# Designing a nanobody against a glutaredoxin-like protein

Target, a glutaredoxin-like protein: MRQPNVTVYGSAACPDTQRARDFLDAQSVAYEYKDVDESPELNPYLADLNHGTRVIPTIRLNNMILINPSEQELSRELKSVTSLIDNQGGS

Starting nanobody, numbered sequentially along its chain: QVKLQESGGGLVQPGESLTLSCAVSVRGFSLYTLGWYRQAPGKQREMVASISSRGYTYYLDSVKGRFTVSRDNTKNTVKLQMNSLKPEDTAIYYCNAERWRGRLADDYWGQGTQVTVSS

Predicted complex (target, then binder):
């Protein structure tokens, strides 16, 4: 279990969602994708995560919620979590 | 400019049925997710049923099998068929239309229609 648990909430019609997914793909990070256009119940859930304002992409990285993170933010948080997991998992 | 108008609420006996309807005046109706929410006194508003622009549906567990949401993209309407009504279904029912525009969502709400199921 050396990979973070990543979920991307987004839409195919959202350019920021596509940028986040492309970045994760380029970094070979496995993630679950949940499409807000296929699951209307996600809309109130996303609002609850961000003080009533629905924003996509929203990325759950283990227990952390990232609201429309930049690629720099996402890279930083991934490196932090991956480094911690690798250190604890050993060689 | 966007207007949602609910109709079909009323007072009924347990076990009876009602059909709620919502007329939605918006350009690009077929691109919206349509939903029905309800709020009982002293409770938080909750999503009861929803139907996405692609036809995917959601139902609150307590209404699953009793309520059916449907949409008509030619008449710009969304309906909620409510069967086997129970006193706990008593609430103000609101129509909602929502669309993601990039990373943010626009949403619109109706004024609500009262549904009362006598105890």
């Amino acid at each position: 279990m050396r990979q973070p648990n990543v979920t991307v909430y987004g839409s195919a019609a959202c350019p920021d969602t596509q940028r986040a997914r492309d970045f994760l793909d380029a970094q070979s990070v496995a993630y679950e994708y949940k499409d807000v256009d296929e699951s209307p119940e996600l809309n109130p859930y996303l609002a609850d995560l961000n003080h009533g304002t629905r924003v996509i992409p929203t990325i759950r990285l283990n227990n952390m919620i990232l609201i429309n993170p930049s690629e720099q933010e996402l890279s930083r948080e991934l490196k932090s979590v991956t480094s911690l997991i690798d250190n604890q998992g050993g060689s | 400019q966007v207007k949602l108008q609910e109709s079909g609420g009323g007072l009924v006996q347990p076990g009876e049925s009602l059909t709620l309807s919502c007329a939605v005046s918006v350009r690009g109706f077929s691109l919206y997710t349509l939903g029905w929410y309800r709020q009982a006194p002293g409770k938080q508003r909750e999503m009861v049923a929803s139907i996405s622009s692609r036809g995917y549906t959601y139902y609150l567990d307590s209404v699953k099998g009793r309520f059916t949401v449907s949409r008509d993209n030619t008449k710009n309407t969304v309906k909620l068929q409510m069967n086997s009504l129970k006193p706990e279904d008593t609430a103000i029912y609101y129509c909602n239309a929502e669309r993601w525009r990039g990373r943010l969502a626009d949403d619109y709400w109706g004024q609500g229609t009262q549904v009362t199921v006598s105890s």

All structures and outcomes here are computed predictions, not measurements.

## Round 1: Glu98Gln and Trp100Tyr

Both mutations fell in the nanobody's CDR3. Glu98 hydrogen-bonded to target Asn43 and formed a salt bridge with target Arg54. Trp100 also bonded to Asn43, and nestled against the target's Val36, Leu46, Arg54, Val55 and Ile56.

The pair was expected to reduce affinity sharply, so the starting design remained the template. No reliable bound structure emerged. Losing a charge and shrinking a ring in a largely hydrophobic patch could each have contributed.

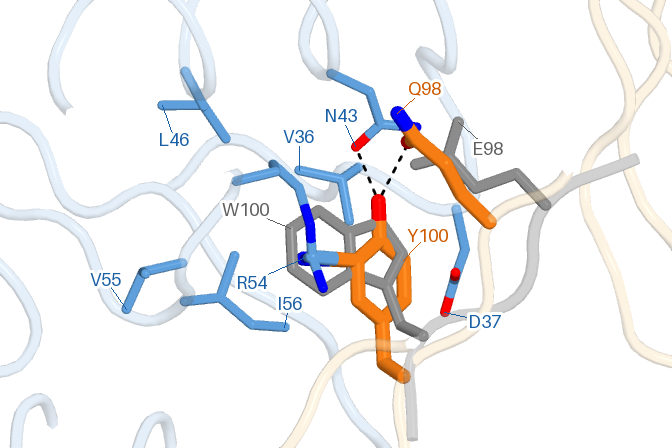
Trp100Tyr and Glu98Gln near target Asn43, Arg54 and Ile56, with old side chains in gray, new ones in orange and target residues in blue. Dashes in these pictures mark polar contacts in a single prediction; a bond that most other predictions lack is treated as absent in the text.

## Round 2: Arg103Asn

Arg103, in CDR3, held target Ile56 through a backbone-to-backbone hydrogen bond.

Asparagine was expected to enhance affinity, and this design became the template. Asn103 kept that link and added hydrogen bonds to target Asp16 and the Ile56 backbone, although nanobody Asp107 lost its packing against target Arg54. A short amide, able to both donate and accept hydrogen bonds, probably reached these nearby partners more easily than arginine could.

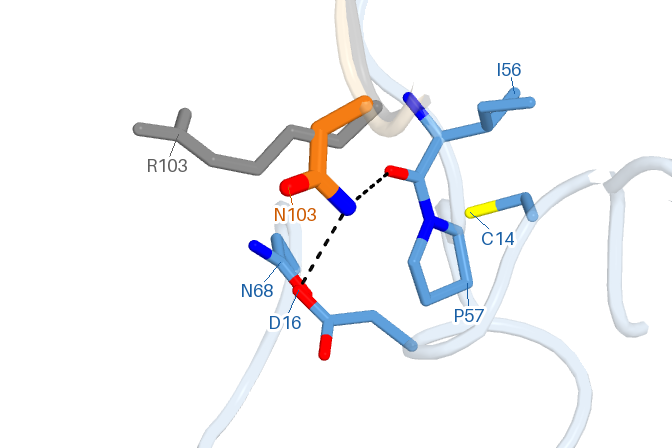
Arg103Asn beside target Asp16 and Ile56.

## Round 3: Thr33Tyr and Ser50Met

Thr33 in CDR1 grazed target Pro40, while Ser50 in CDR2 rested against it.

The mutations were expected to reduce affinity greatly and were dropped. The complex could not be modelled with confidence. Both enlarged small side chains facing the same proline, so crowding was a plausible cause.

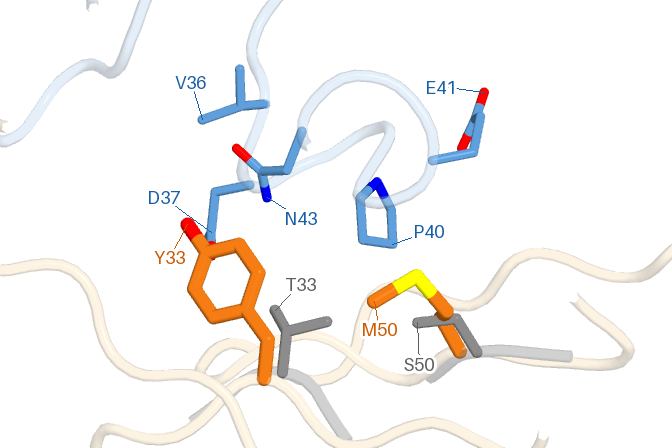
Thr33Tyr and Ser50Met around target Asp37, Pro40 and Glu41.

## Round 4: Tyr58His and Glu98Tyr

Tyr58 in CDR2 lay against target Glu41, and Glu98 engaged the target's Asn43 and Arg54.

A large reduction in affinity was expected, and the template stood. The prediction offered no dependable docking arrangement. As in round 1, position 98 had lost its negative charge, but the accompanying mutation again prevented assigning blame.

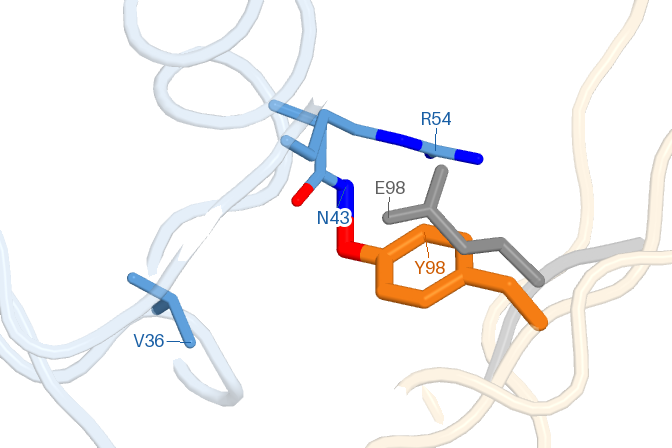
Glu98Tyr near target Val36, Asn43 and Arg54.

## Round 5: Tyr56Lys

The CDR2 residue Tyr56 leaned on target Glu38.

Lysine was expected to reduce affinity and was not kept. It only brushed the target's Glu38 and Pro40, and nanobody Ser52 lost its hydrogen bond to the backbone of target Asp37. Despite the acidic surroundings, no salt bridge formed, so the ring's packing seemed to have been surrendered for little return.

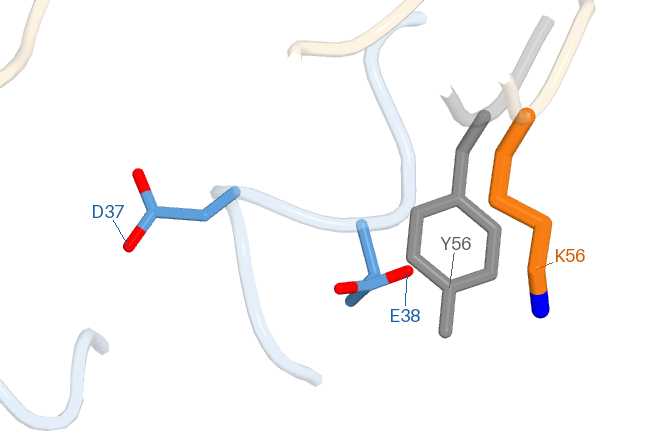
Tyr56Lys beside target Asp37 and Glu38.

## Round 6: Ser50Gly and Asn103Lys

Ser50 sat against target Pro40, while Asn103 bonded to the target's Asp16 and Ile56.

Together, the mutations were expected to reduce affinity, leaving the template in place. Gly50 hardly reached Pro40, and Lys103 retained only the backbone link to Ile56. Nanobody Tyr58 picked up Pro40, while framework residue Met47 lost target Glu41. The thinner contacts at either mutated site could explain the decline.

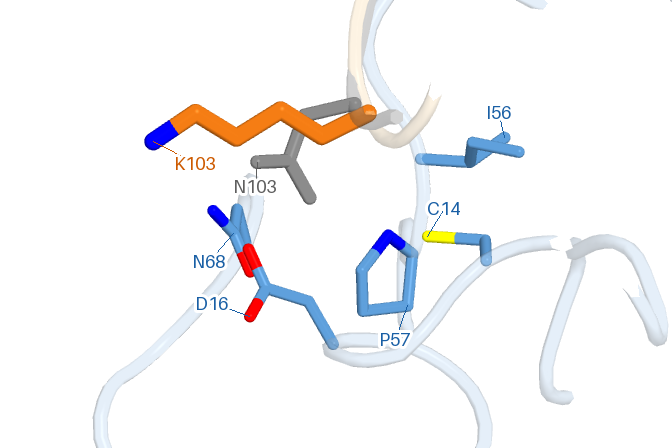
Asn103Lys near target Asp16 and Ile56.

## Round 7: Leu104Met

Leu104 in CDR3 made only glancing contact with the target's Thr53, Arg54 and Val55.

Methionine was expected to leave affinity about the same, so leucine stayed. The flexible side chain did settle against Thr53 and Val55, but this extra packing brought no clear predicted benefit.

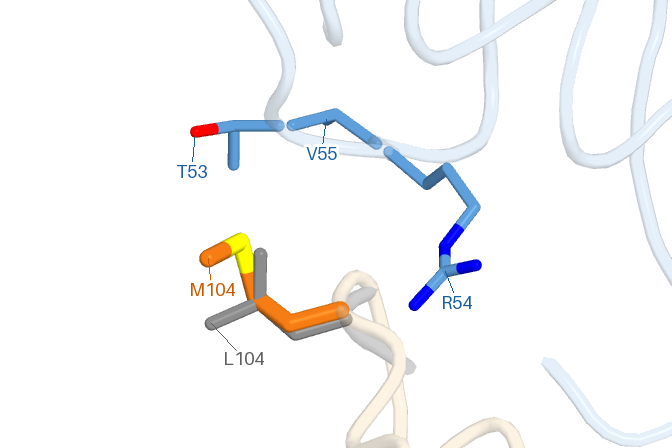
Leu104Met alongside target Thr53, Arg54 and Val55.

## Round 8: Gly102Arg

Gly102, also in CDR3, skimmed the target's Cys14 and Ile56.

Affinity was expected to fall with arginine, which was discarded. Its contacts were just as faint and did not explain the result. One possibility was that the loop needed a backbone shape that glycine adopts more easily.

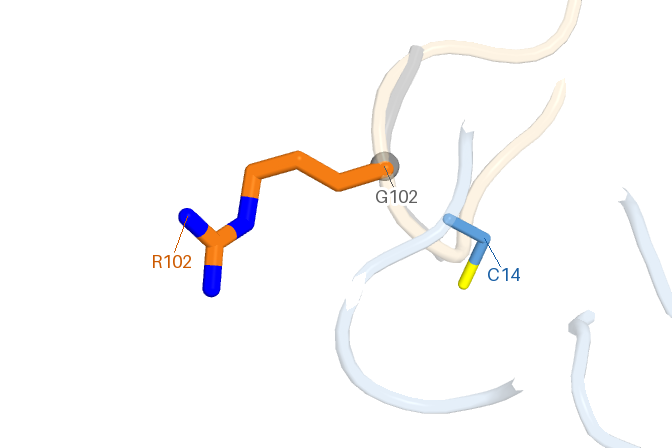
Gly102Arg near target Cys14.

## Round 9: Gly102Glu and Asp107His

Gly102 lay at the fringe of the target's Cys14 and Ile56, and Asp107 in CDR3 formed a salt bridge with target Arg54.

This combination was expected to reduce affinity severely and went no further. No convincing complex was predicted. Histidine could not supply aspartate's negative charge, and replacing glycine may have strained the loop, but the effects could not be separated.

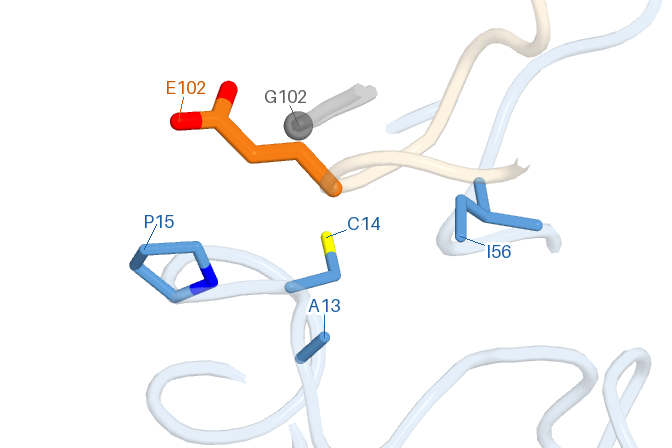
Gly102Glu, laid onto the template's pose, near target Cys14, Pro15 and Ile56.

## Round 10: Ser50Asn and Tyr56His

These CDR2 positions faced one stretch of the target, with Ser50 on Pro40 and Tyr56 on Glu38.

The template was retained, as the pair was expected to reduce affinity steeply. The nanobody's placement became uncertain. Asparagine may have crowded the proline, while histidine offered less packing surface than tyrosine.

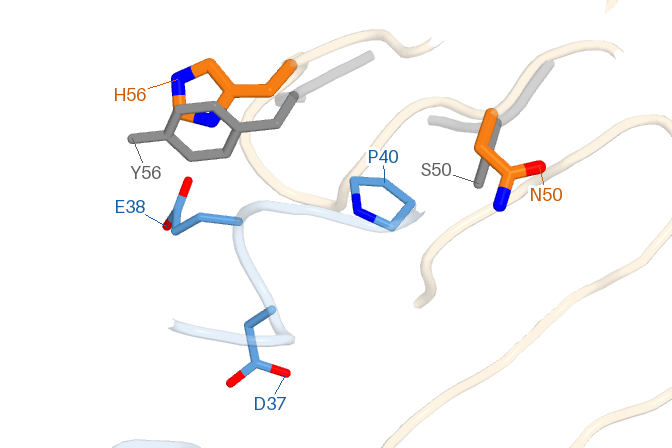
Tyr56His and Ser50Asn near target Asp37, Glu38 and Pro40.

## Round 11: Tyr56Lys and Asn103Phe

Tyr56 covered target Glu38, and Asn103 hydrogen-bonded to the target's Asp16 and Ile56.

A major loss of affinity was expected, and neither mutation was adopted. There was no trustworthy structure to inspect. Lysine alone had been less damaging in round 5, suggesting an added cost from phenylalanine, whose bulky ring cannot reproduce asparagine's hydrogen bonds.

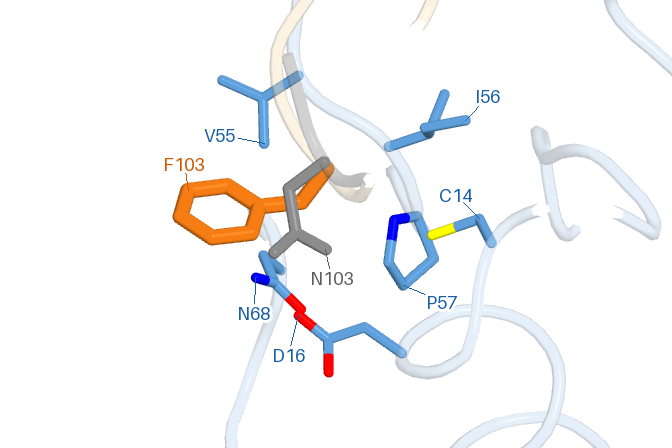
Asn103Phe near target Asp16, Ile56 and Pro57.

## Round 12: Asp107Glu

Nanobody Asp107 paired with the positive charge of target Arg54.

Lengthening it was expected to have little effect on affinity, and the template kept aspartate. Glu107 preserved the salt bridge, suggesting that either acid could serve. Elsewhere, the nanobody's own Arg54, in CDR2, gained a salt bridge to target Asp35 and contact with target Asp37, without an evident payoff.

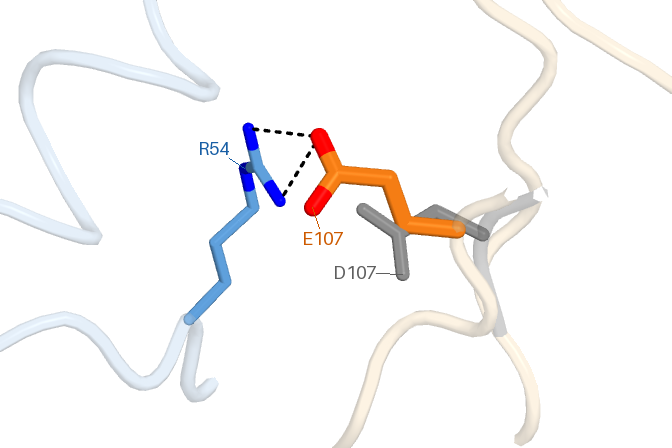
Asp107Glu facing target Arg54.

## Round 13: Tyr56His and Asn103Leu

Tyr56 rested on target Glu38, while Asn103 made polar contacts with the target's Asp16 and Ile56.

These mutations were expected to reduce affinity markedly and were set aside. The binding arrangement was left unresolved. Leucine is close to asparagine in size but lacks its polar groups, a plausible liability beside Asp16, though His56 may have shared the responsibility.

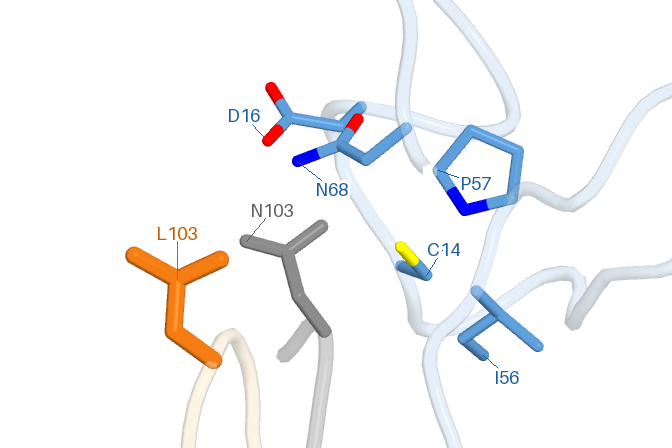
Asn103Leu, laid onto the template's pose, near target Asp16 and Ile56.

## Round 14: Tyr58His

Tyr58, which lay against target Glu41, was now mutated by itself.

Histidine was expected to reduce affinity, so tyrosine remained. His58 still touched Glu41, but nanobody Met47 lost contact with target Pro40. The larger ring may have supported the neighboring packing better. The milder decline compared with round 4 also implied that Glu98Tyr had carried a cost there.

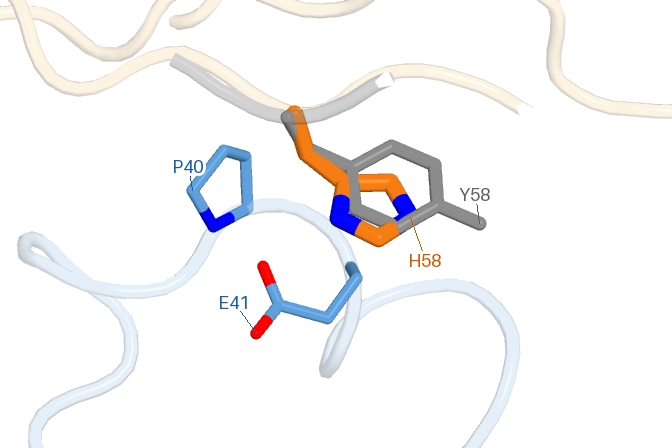
Tyr58His beside target Pro40 and Glu41.

## Round 15: Ser50Thr

This mutation added a methyl group to Ser50, the CDR2 residue abutting target Pro40.

Small as it was, the change was expected to reduce affinity drastically and was rejected. It yielded no credible bound model. There was probably too little room for a branched side chain, consistent with the poor results of the pairs containing Met50 or Asn50.

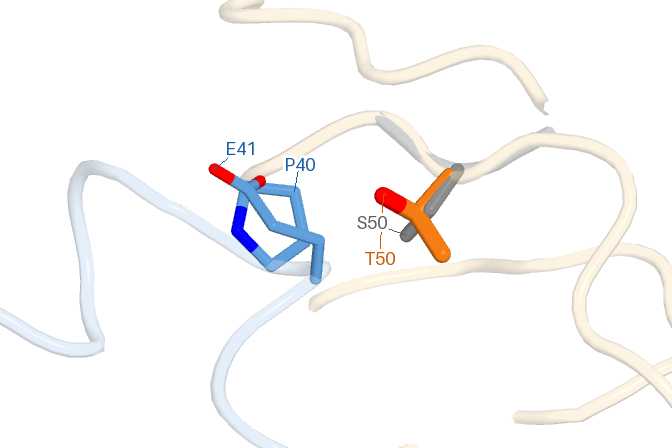
Ser50Thr, laid onto the template's pose, near target Pro40 and Glu41.

## Round 16: Tyr56Arg and Leu104Tyr

Tyr56 lay on target Glu38, and Leu104 lightly touched the target's Thr53, Arg54 and Val55.

The pair was expected to enhance affinity greatly, and both mutations entered the template. Arg56 kept contact with Glu38, hydrogen-bonded to its backbone and formed a salt bridge with target Glu41. Tyr104 settled onto Thr53 and Val55.

Nearby, nanobody Ser52 switched its hydrogen bond from the Asp37 backbone to Glu38, and nanobody Thr33 took over at Asp37. The nanobody's Met47 and Ser50 lost touch with target Pro44 and Pro40, respectively. Arginine's broad guanidinium group may have linked partners that lysine could not, although the gain belonged to the two mutations jointly.

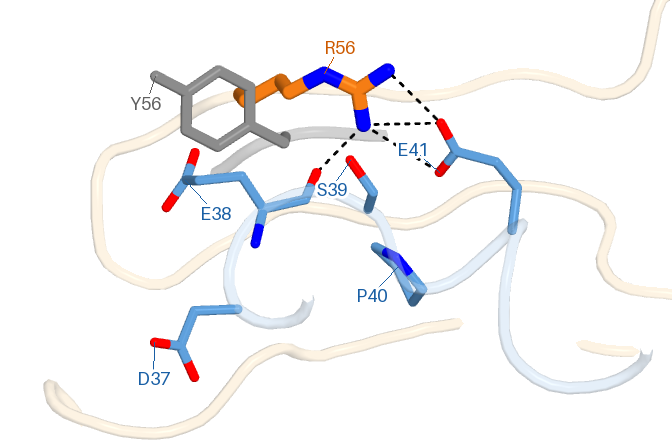
Tyr56Arg beside target Glu38, Pro40 and Glu41.

## Round 17: Arg56Tyr and Asn103Ser

Arg56 bridged the target's Glu38 and Glu41, while Asn103 bonded to its Asp16 and Ile56.

This variant was expected to reduce affinity and did not replace the template. Ser103 preserved asparagine's hydrogen bonds, whereas Tyr56 merely rested on Glu38. The bonds from nanobody Thr33 to Asp37 and from Ser52 to Glu38 also vanished, though some packing returned elsewhere. That pattern pointed toward the loss of arginine as the cause, without isolating it.

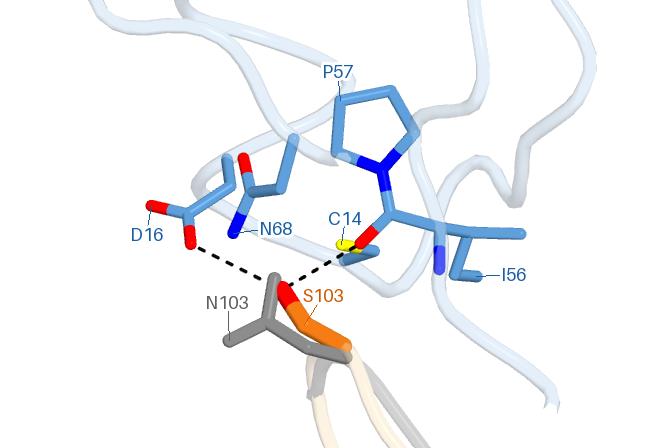
Asn103Ser near target Asp16 and Ile56.

## Round 18: Ser52Phe

Ser52 in CDR2 sat against target Glu38 and hydrogen-bonded to it.

With phenylalanine, affinity was expected to drop heavily, so serine was kept. The prediction did not settle on a reliable complex. The mutation removed a hydroxyl and probably forced a large nonpolar ring into a tight, acidic spot.

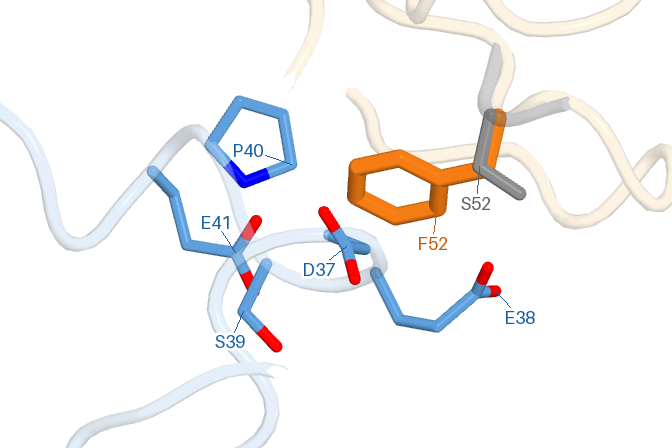
Ser52Phe, laid onto the template's pose, near target Asp37, Glu38 and Pro40.

## Round 19: Thr33Ser and Glu98Asp

Thr33 bonded to the backbone of target Asp37 and touched target Pro40. Glu98 held target Asn43 by a hydrogen bond and target Arg54 by a salt bridge.

Trimming both side chains was expected to enhance affinity, and the variant became the template. All those interactions survived, and Asp98 also packed against target Arg54. Nanobody Ser50 regained Pro40 and Trp100 regained target Leu46, while nanobody Arg54 lost its salt bridge to target Glu38. Smaller residues with the same chemistry may have allowed a snugger fit, though neither was tested alone.

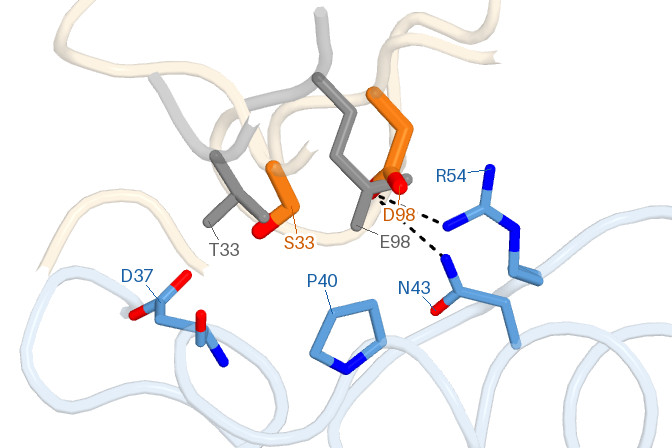
Glu98Asp and Thr33Ser near target Asp37, Pro40, Asn43 and Arg54.

## The final design

The round 19 design was the best overall, carrying Thr33Ser, Tyr56Arg, Glu98Asp, Arg103Asn and Leu104Tyr. Its interface was modelled confidently, and its predicted affinity was far above that of the starting nanobody.

Final sequence: QVKLQESGGGLVQPGESLTLSCAVSVRGFSLYSLGWYRQAPGKQREMVASISSRGRTYYLDSVKGRFTVSRDNTKNTVKLQMNSLKPEDTAIYYCNADRWRGNYADDYWGQGTQVTVSS

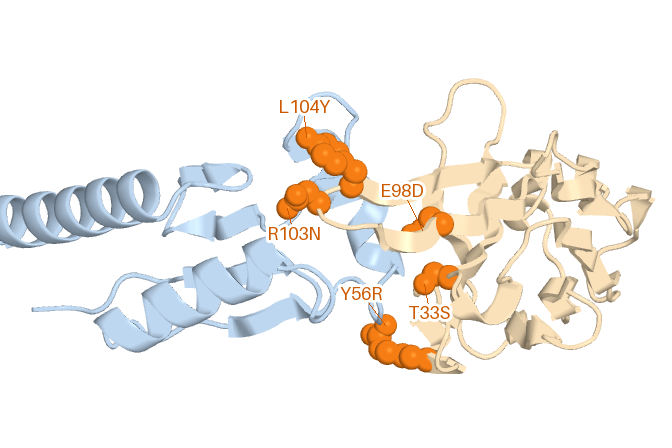
The whole final complex, with the target in pale blue, the nanobody in pale orange and side chains that differ from the start as orange spheres.

## What this target wants from a binder

Along the target's Asp37 to Glu41 stretch, the predictions favored small hydroxyl-bearing residues at nanobody positions 33, 50 and 52, with Met47 and Tyr58 providing packing. Arginine at 56 reached both Glu38 and Glu41, although it was introduced only alongside Tyr104.

In CDR3, the favored design placed acids at 98 and 107 against target Arg54, Trp100 on the patch formed by the target's Val36, Leu46, Val55 and Ile56, and Tyr104 on its Thr53 and Val55. Position 103 suited a short polar side chain, with asparagine best supported, bonding to target Asp16 and the Ile56 backbone.

The predictions argued most directly against threonine at 50, phenylalanine at 52, lysine at 56, histidine at 58 and replacing Gly102 with arginine. Evidence from paired mutations also discouraged removing either acid, shrinking Trp100, adding bulk at 33, or putting a long or hydrophobic residue at 103.